# Nanobody variants against the type IV pilus assembly protein PilZ

Target, PilZ from *Teredinibacter turnerae*: MSDLESNRRVEARIAARFHSHISYNNQTAVAHVVNISEQGALIAVLNENRPGVGDSVTLDIDQMEQNIVSLAAVVAHTKEHLIGLTFTDPDKLTQAALAEFVTGLDEEE

Starting nanobody, numbered sequentially rather than by an antibody scheme: AVQLQASGGGFVQPGGSLRLSCAASGFTGSIVLMGWFRQAPGKEREFVSAIEMFAGSTYYADSVKGRFTISRDNSKNTVYLQMNSLRAEDTATYYCARLHITPSIGSQQNDPNNVWGQGTQVTVSS

The two are predicted to dock like this:
């Protein structure tokens, strides 16, 4: 219950300001980020041709045509349109920047 | 238009100090991570320092720890680099950037998705 509410807050904040997509197997698909952390992301891909467990993907998050996040990941699990990603060896500055990115999603004016 | 304007460079004797500033404008969202790189003639651009704009945590290359201090003023979308105890080897063009979040931020010195300022020259010479 609280995990679902937290995911919906993250998803709504990202969707309000960003456009996300994944690239895999010479394809690109729109991704809806459900949650993101220092180590991975939960995304939804409504395209029929989705990556499978073990596939390498790139997750891109763009704002105003500027790529803000571009991270290599491996598909760790799938359930229907939901795909769990594990980021591939982000360094410590990258992990800190991801935590800062997530913190910034909750900032309001 | 998105812009980073760096200033504060100049000529200084060894042991002296300079303060660089970098003002960001035209961004339509929160800036997460900003930093400084430098490039000496004949060398590759190298990481100097970074700061998290919300949490305020700071990061430094080993060659500048204890001598340089990065800070920010979120009300002006501005970062500063206070450079003390300057040495001849600090001579370089200093570039500020809004950093692209990639698997290896500190080693992405030529990342086209960083937003780069125009650079400001720092020359440390007797």
């Amino acid at each position: 219950m609280s995990d679902l509410e937290s995911n919906r807050r993250v998803e709504a904040r990202i969707a309000a300001r960003f456009h996300s997509h994944i690239s895999y197997n010479n394809q690109t698909a729109v991704a809806h980020v459900v949650n993101i952390s220092e180590q991975g992301a939960l995304i939804a891909v409504l395209n029929e041709n989705r990556p499978g467990v073990g596939d390498s993907v790139t997750l891109d998050i763009d704002q105003m045509e500027q790529n803000i996040v571009s991270l290599a990941a491996v598909v760790a699990h799938t359930k229907e349109h939901l795909i769990g990603l594990t980021f591939t060896d982000p360094d410590k500055l990258t992990q800190a920047a991801l935590a800062e990115f997530v913190t910034g999603l909750d900032e309001e004016e | 238009a998105v812009q980073l304007q760096a200033s504060g460079g100049g000529f200084v004797q060894p042991g002296g100090s300079l303060r660089l500033s970098c003002a960001a404008s035209g961004f339509t969202g929160s800036i997460v991570l900003m930093g400084w790189f430098r490039q000496a003639p004949g060398k590759e651009r190298e990481f100097v320092s970074a700061i998290e704009m919300f949490a305020g945590s700071t990061y430094y290359a080993d060659s500048v720890k204890g001598r340089f201090t990065i800070s920010r003023d979120n009300s002006k979308n501005t970062v500063y680099l206070q450079m003390n105890s300057l040495r001849a080897e600090d001579t370089a063009t200093y570039y500020c950037a809004r950093l692209h979040i990639t698997p290896s931020i500190g080693s992405q010195q030529n990342d086209p998705n960083n937003v780069w300022g125009q650079g400001t020259q720092v020359t440390v010479s007797s």

All structures and binding effects described here are computed predictions, not measurements.

## Binder loops CDR3 and CDR2

Design 1. Once I105→D is made in the binder's CDR3, the predicted interaction with the target is undermined. Neither the starting nanobody nor the mutant can be placed reliably on PilZ, so there are no contacts to explain the result. The starting sequence remains the template, meaning the best design so far, on which the next mutation is made.

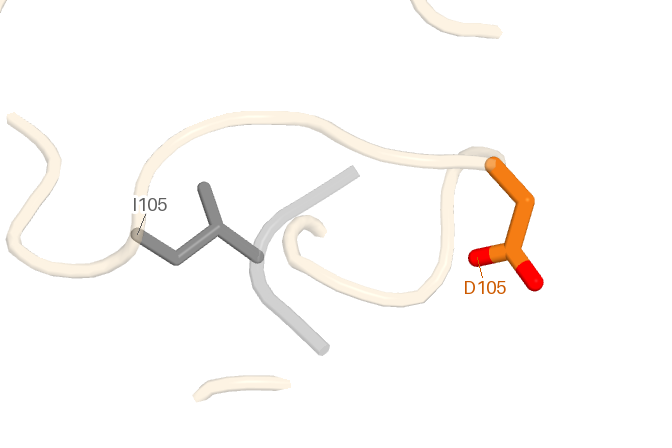
I105→D, with the old binder laid onto the new pose and the old side chain in gray, the new in orange; target residues, blue in these close-ups, are too distant to be drawn here. Dashes in these pictures mark polar contacts in a single prediction; only those that persist from model to model count as bonds in the text.

Design 2. The I105→T mutant is expected to bind the target less avidly than the template. Threonine keeps the branched shape of isoleucine but is smaller and more polar. The binding mode is again uncertain before and after, which leaves the loss unexplained. The template keeps I105.

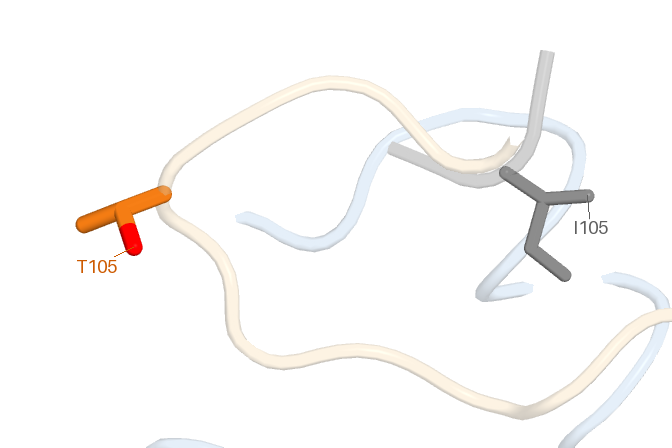
I105→T, with the old binder laid onto the new pose and no target residue near enough to draw.

Design 3. Against the target, the CDR2 variant F54→L is predicted to perform better than the template. The binder now takes up a defined position, with L54 resting against target E100 and hydrogen bonding to it through the backbone. Leucine may fit beside this target helix more easily than a rigid aromatic ring, although there is no reliable F54 complex for comparison. L54 is carried forward.

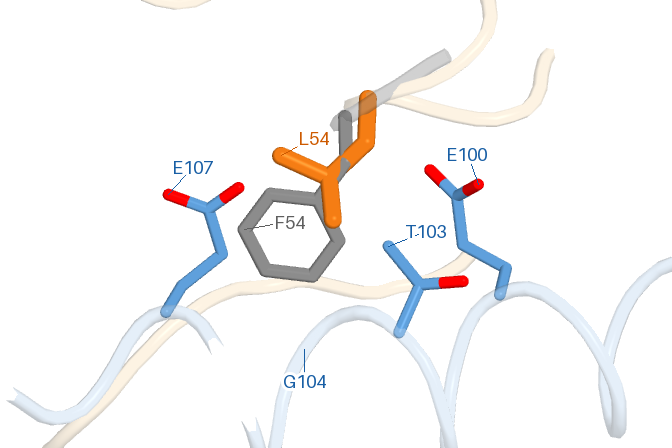
F54→L, with target residues E100, T103, G104 and E107.

Design 4. With I105→S + N113→L in place in CDR3, modelled binding is far weaker than for the template. In the template, binder I105 lies against target L93 and T94, and binder N113 touches target N67. The mutant has no dependable binding mode. Serine would offer less nonpolar surface to the helix, and leucine may be a poor neighbor for a polar amide, but the two effects cannot be separated. Neither mutation is kept.

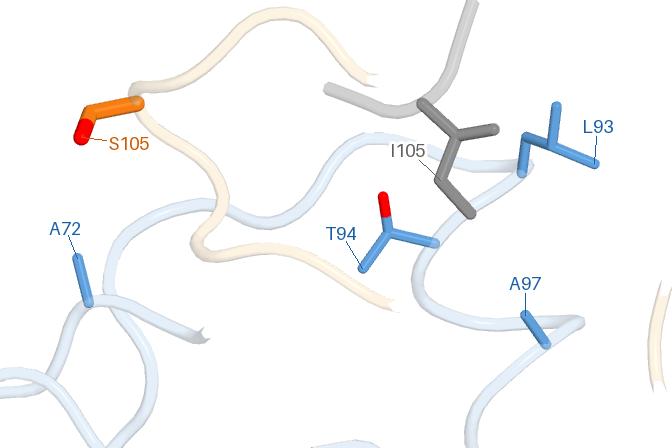
I105→S, with the variant laid onto the earlier pose beside target A72, L93, T94 and A97.

Design 5. Assuming the binder acquires A55→Y + I101→V, the complex is predicted to be much less stable. In the template, the backbone of CDR2 residue A55 hydrogen bonds to target E100. CDR3 residue I101 pairs its backbone with those of target I68 and S70, while its side chain sits among target V69, A97 and L98. The mutant cannot be placed with confidence. Tyrosine could crowd CDR2, or valine could underfill the hydrophobic site, and this design does not distinguish between them. The template stands.

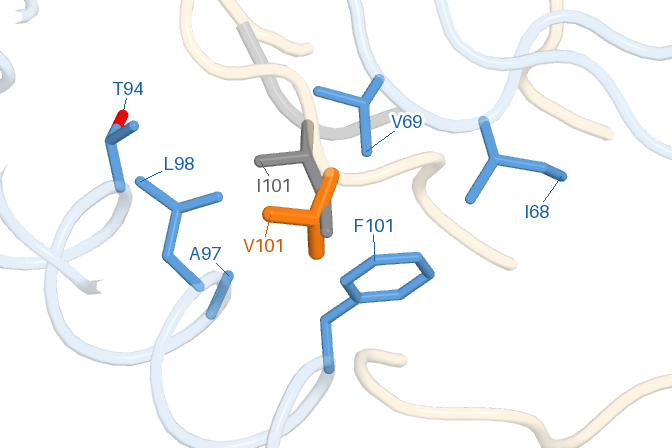
I101→V, with the variant laid onto the earlier pose beside target I68, V69, T94, A97, L98 and F101.

Design 6. Entry for I105→T, now in the presence of L54; relative to the template, predicted binding deteriorates sharply. Binder I105 covers target L93 and T94, whereas the threonine variant loses the defined binding mode. Every design with a smaller, polar residue here has fared worse than its template, which suggests that this part of the helix needs a sizeable hydrophobic partner. I105 stays.

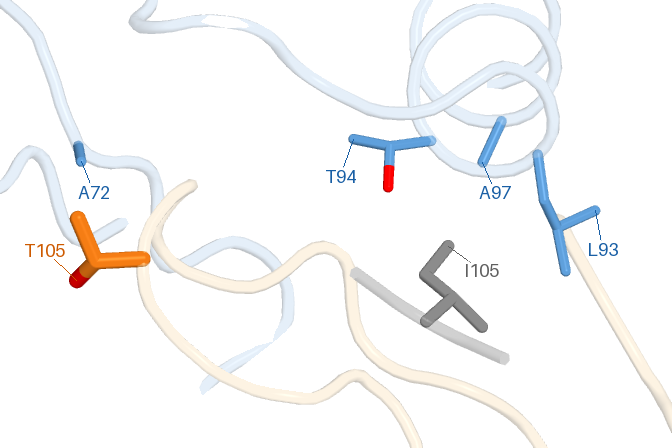
I105→T, with the variant laid onto the earlier pose beside target A72, L93, T94 and A97.

## CDR3 between the target strand and helix

Design 7. Once P103→N is made, the computed interaction is greatly strengthened. Binder P103 touches target L71 and uses its backbone to hydrogen bond with target T94 and the backbone of D91. N103 keeps all of this, adds contact with target A72, and hydrogen bonds to the backbones of target A72 and T88. Proline's ring has no polar group to offer, so the gain probably comes from the amide reaching those backbone atoms. A hydrogen bond from the backbone of binder T28 to target Q63 is lost, apparently at an affordable cost. This design becomes the template.

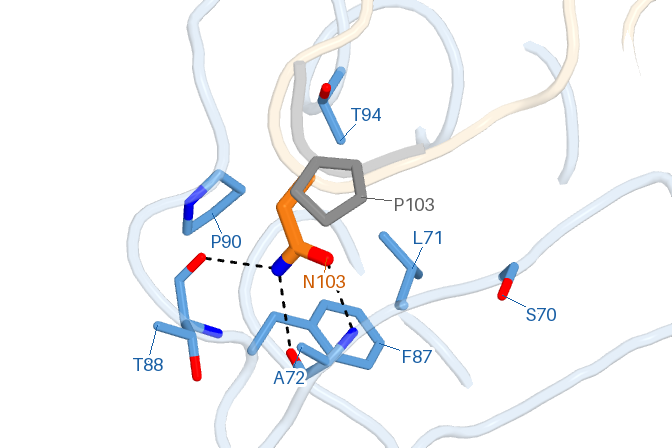
P103→N, with target residues S70, L71, A72, F87, T88, P90 and T94.

Design 8. The I101→F mutant is expected to bind far less avidly than the template. Binder I101 combines backbone pairing to target I68 and S70 with packing against target V69, A97 and L98. With phenylalanine, no reliable complex emerges. The ring is hydrophobic, but it may be too broad and rigid to fit between strand and helix while the backbone stays paired. The template retains I101.

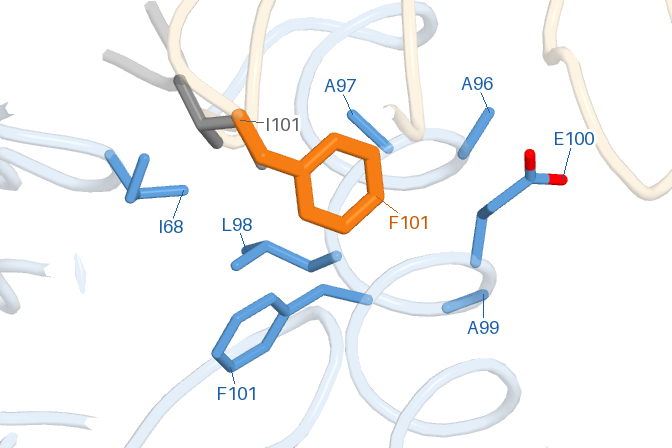
I101→F, with the variant laid onto the earlier pose beside target I68, A96, A97, L98, A99, E100 and F101.

## The helix face and the strand edge

Design 9. Against the target, the CDR2 variant E52→L is predicted to outperform the template. Binder E52 contacts target A96 and E100, bringing two negative charges close together. L52 keeps both contacts and also reaches target A97. Relief of the repulsion and better nonpolar coverage of the alanines are both plausible contributors. L52 joins the template.

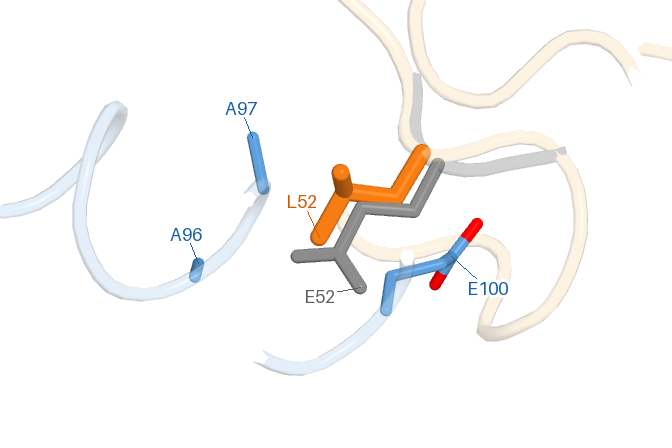
E52→L, with target residues A96, A97 and E100.

Design 10. With A55→S + H100→R in place, modelled binding is stronger than for the template. In CDR2, S55 keeps the backbone hydrogen bond to target E100 and adds one from its hydroxyl, a good partner for a carboxylate. In CDR3, R100 preserves histidine's hydrogen bond to target N67 and its packing against N67 and I68, but no longer touches V69 or S70. Binder N113 also loses contact with target N67. The serine offers the more obvious explanation, but neither mutation is tested alone, so the gain belongs to the pair. Both are carried forward.

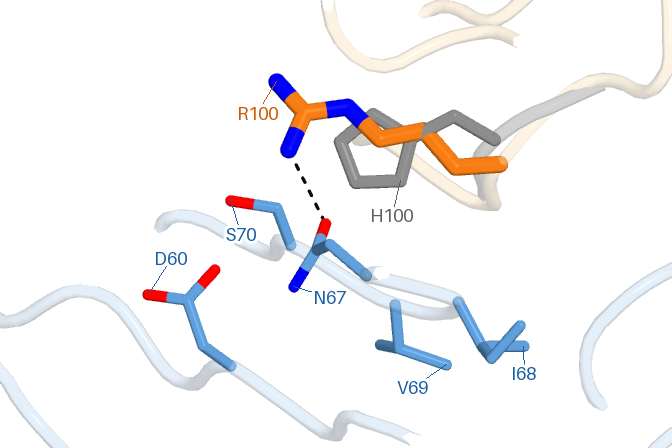
H100→R, with target residues D60, N67, I68, V69 and S70.

Design 11. Assuming the binder acquires S30→G in CDR1, the complex is predicted to be about as stable as before. Binder S30 hydrogen bonds to target E108 through both backbone and side chain, while glycine makes no consistent contact. These bonds near the target's C-terminus seem to contribute little, perhaps because water can readily replace them. The template keeps S30.

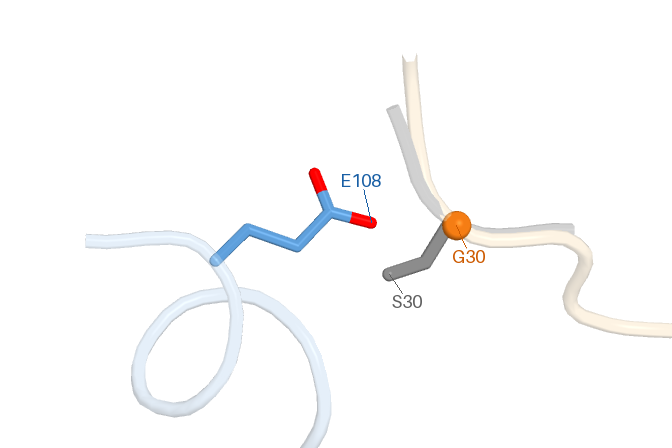
S30→G, with target residue E108.

Design 12. Entry for I101→M; relative to the template, predicted binding persists essentially unchanged. Binder M101 maintains the backbone pairing with target I68 and S70 and the contacts with V69, A97 and L98, and it extends to target F101. A flexible hydrophobic chain can probably adapt to this space where an aromatic ring cannot, although the added reach brings no clear benefit. I101 remains.

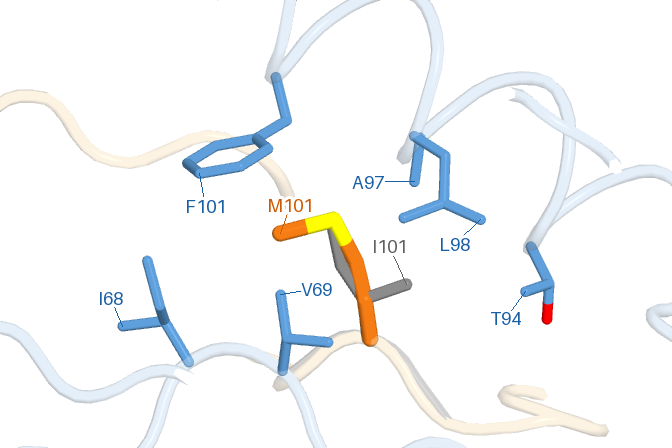
I101→M, with target residues I68, V69, T94, A97, L98 and F101.

Design 13. Once N103→Y is made in CDR3, the modelled interaction is weakened. Binder Y103 retains the backbone hydrogen bonds to target D91 and T94, but gives up the packing against L71 and A72 and the bonds to the A72 and T88 backbones. Elsewhere, binder I101 gains contact with target F101, and binder T102 bonds to the backbone of target S70, while binder V32 and M53 lose their contacts with target E100. The long aromatic side chain seems unable to reproduce the geometry of the short amide. The template keeps N103.

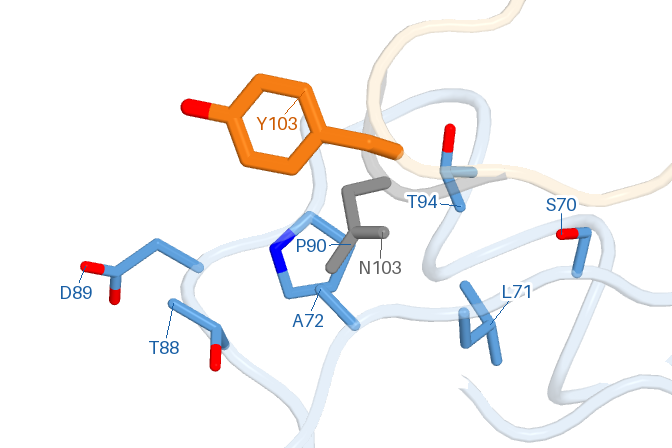
N103→Y, with target residues S70, L71, A72, T88, D89, P90 and T94.

## CDR1 and CDR2 around target E100

Design 14. The L52→N mutant is expected to bind much less avidly than the template. Where binder L52 covers target A96, A97 and E100, asparagine only grazes E100. Binder V32 also loses contact with target A97 and E100, and binder M53 loses its backbone bond to E100. New contacts from binder S57, Y59 and R98 to target E100, A96 and Q66, respectively, do not compensate. Asparagine is uncharged, so avoiding repulsion appears to be insufficient here without leucine's nonpolar surface. L52 stays.

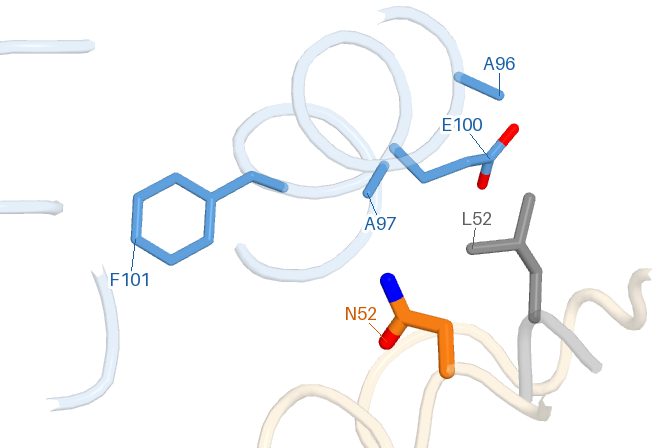
L52→N, with target residues A96, A97, E100 and F101.

Design 15. Against the target, the CDR1 variant V32→L is predicted to perform on par with the template. Binder V32 touches target A97, E100 and F101, and leucine keeps the contacts with E100 and F101. The site seems to tolerate a slightly larger aliphatic group without rewarding it. The template retains V32.

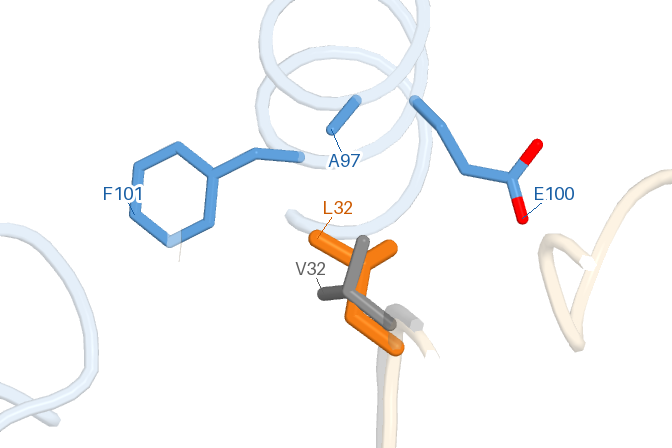
V32→L, with target residues A97, E100 and F101.

Design 16. With L52→K + S55→Y in place in CDR2, computed binding is far weaker than for the template. Binder K52 touches target E100 and hydrogen bonds to its backbone, but leaves A96 and A97. Binder Y55 trades serine's bonds to target E100 for packing against G104 and E107 and a hydrogen bond to E107. Binder V32 loses its contacts with the helix, while binder F47, S57 and Y59 gain contacts with target L93, E100 and A96, respectively. Lysine might seem a natural partner for glutamate, yet no salt bridge appears. Disrupted packing and bonding around target E100 probably account for the loss, which cannot be assigned to either mutation alone. Neither is kept.

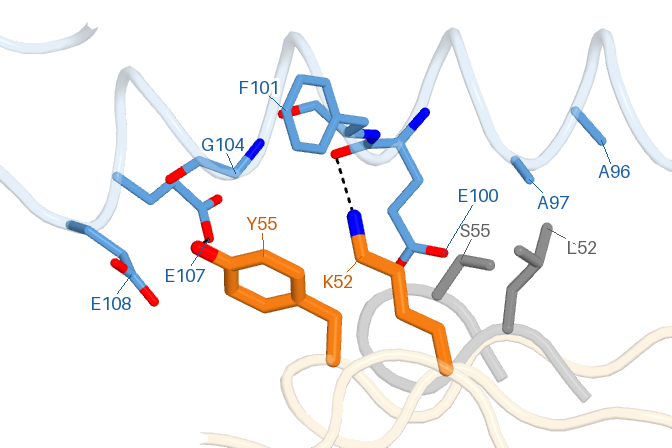
L52→K + S55→Y, with target residues A96, A97, E100, F101, G104, E107 and E108.

## The whole interface

The best of the series is design 10, which carries E52→L + F54→L + A55→S + H100→R + P103→N. It is predicted to bind far better than the starting nanobody, and its interface is modelled with confidence.

Final sequence: AVQLQASGGGFVQPGGSLRLSCAASGFTGSIVLMGWFRQAPGKEREFVSAILMLSGSTYYADSVKGRFTISRDNSKNTVYLQMNSLRAEDTATYYCARLRITNSIGSQQNDPNNVWGQGTQVTVSS

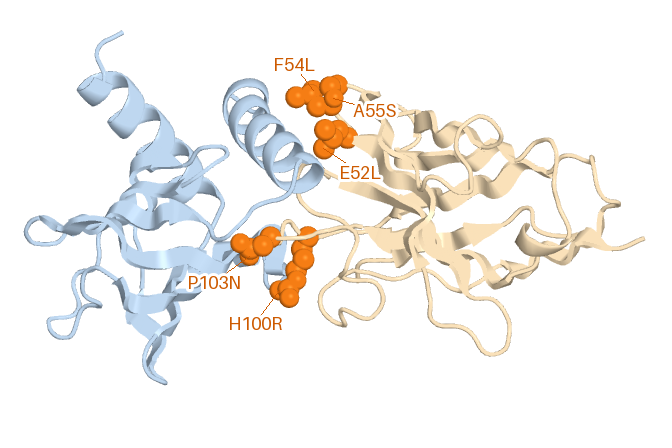
The final complex, with the target in pale blue, the binder in pale orange and the side chains that differ from the start as orange spheres.

The predictions favor a CDR3 that pairs with the target strand at I68 and S70 while presenting nonpolar side chains to the neighboring helix. Binder position 101 suits isoleucine or methionine. Position 103 does best with asparagine, whose short amide reaches the backbones of target A72 and T88, and position 105 with isoleucine against target L93 and T94. Binder R98 and R100 add hydrogen bonds to target N67, and binder S104 to target D91, although their individual worth is untested.

Along the helix, the predictions favor aliphatic packing combined with hydrogen bonds to target E100. That means leucine at binder positions 52 and 54, valine or leucine at 32, and the backbone of residues 53 to 55 directed at the glutamate. Serine at binder position 55 is favored together with arginine at 100, whereas the bonds from binder S30 to target E108 appear dispensable.

The binder residues to avoid, on these predictions, are small polar ones at 105, bulky aromatic ones at 101 and 103, and glutamate or asparagine at 52. Lysine at 52, tyrosine at 55, valine at 101 and leucine at 113 are also suspect, but each appears only alongside another mutation.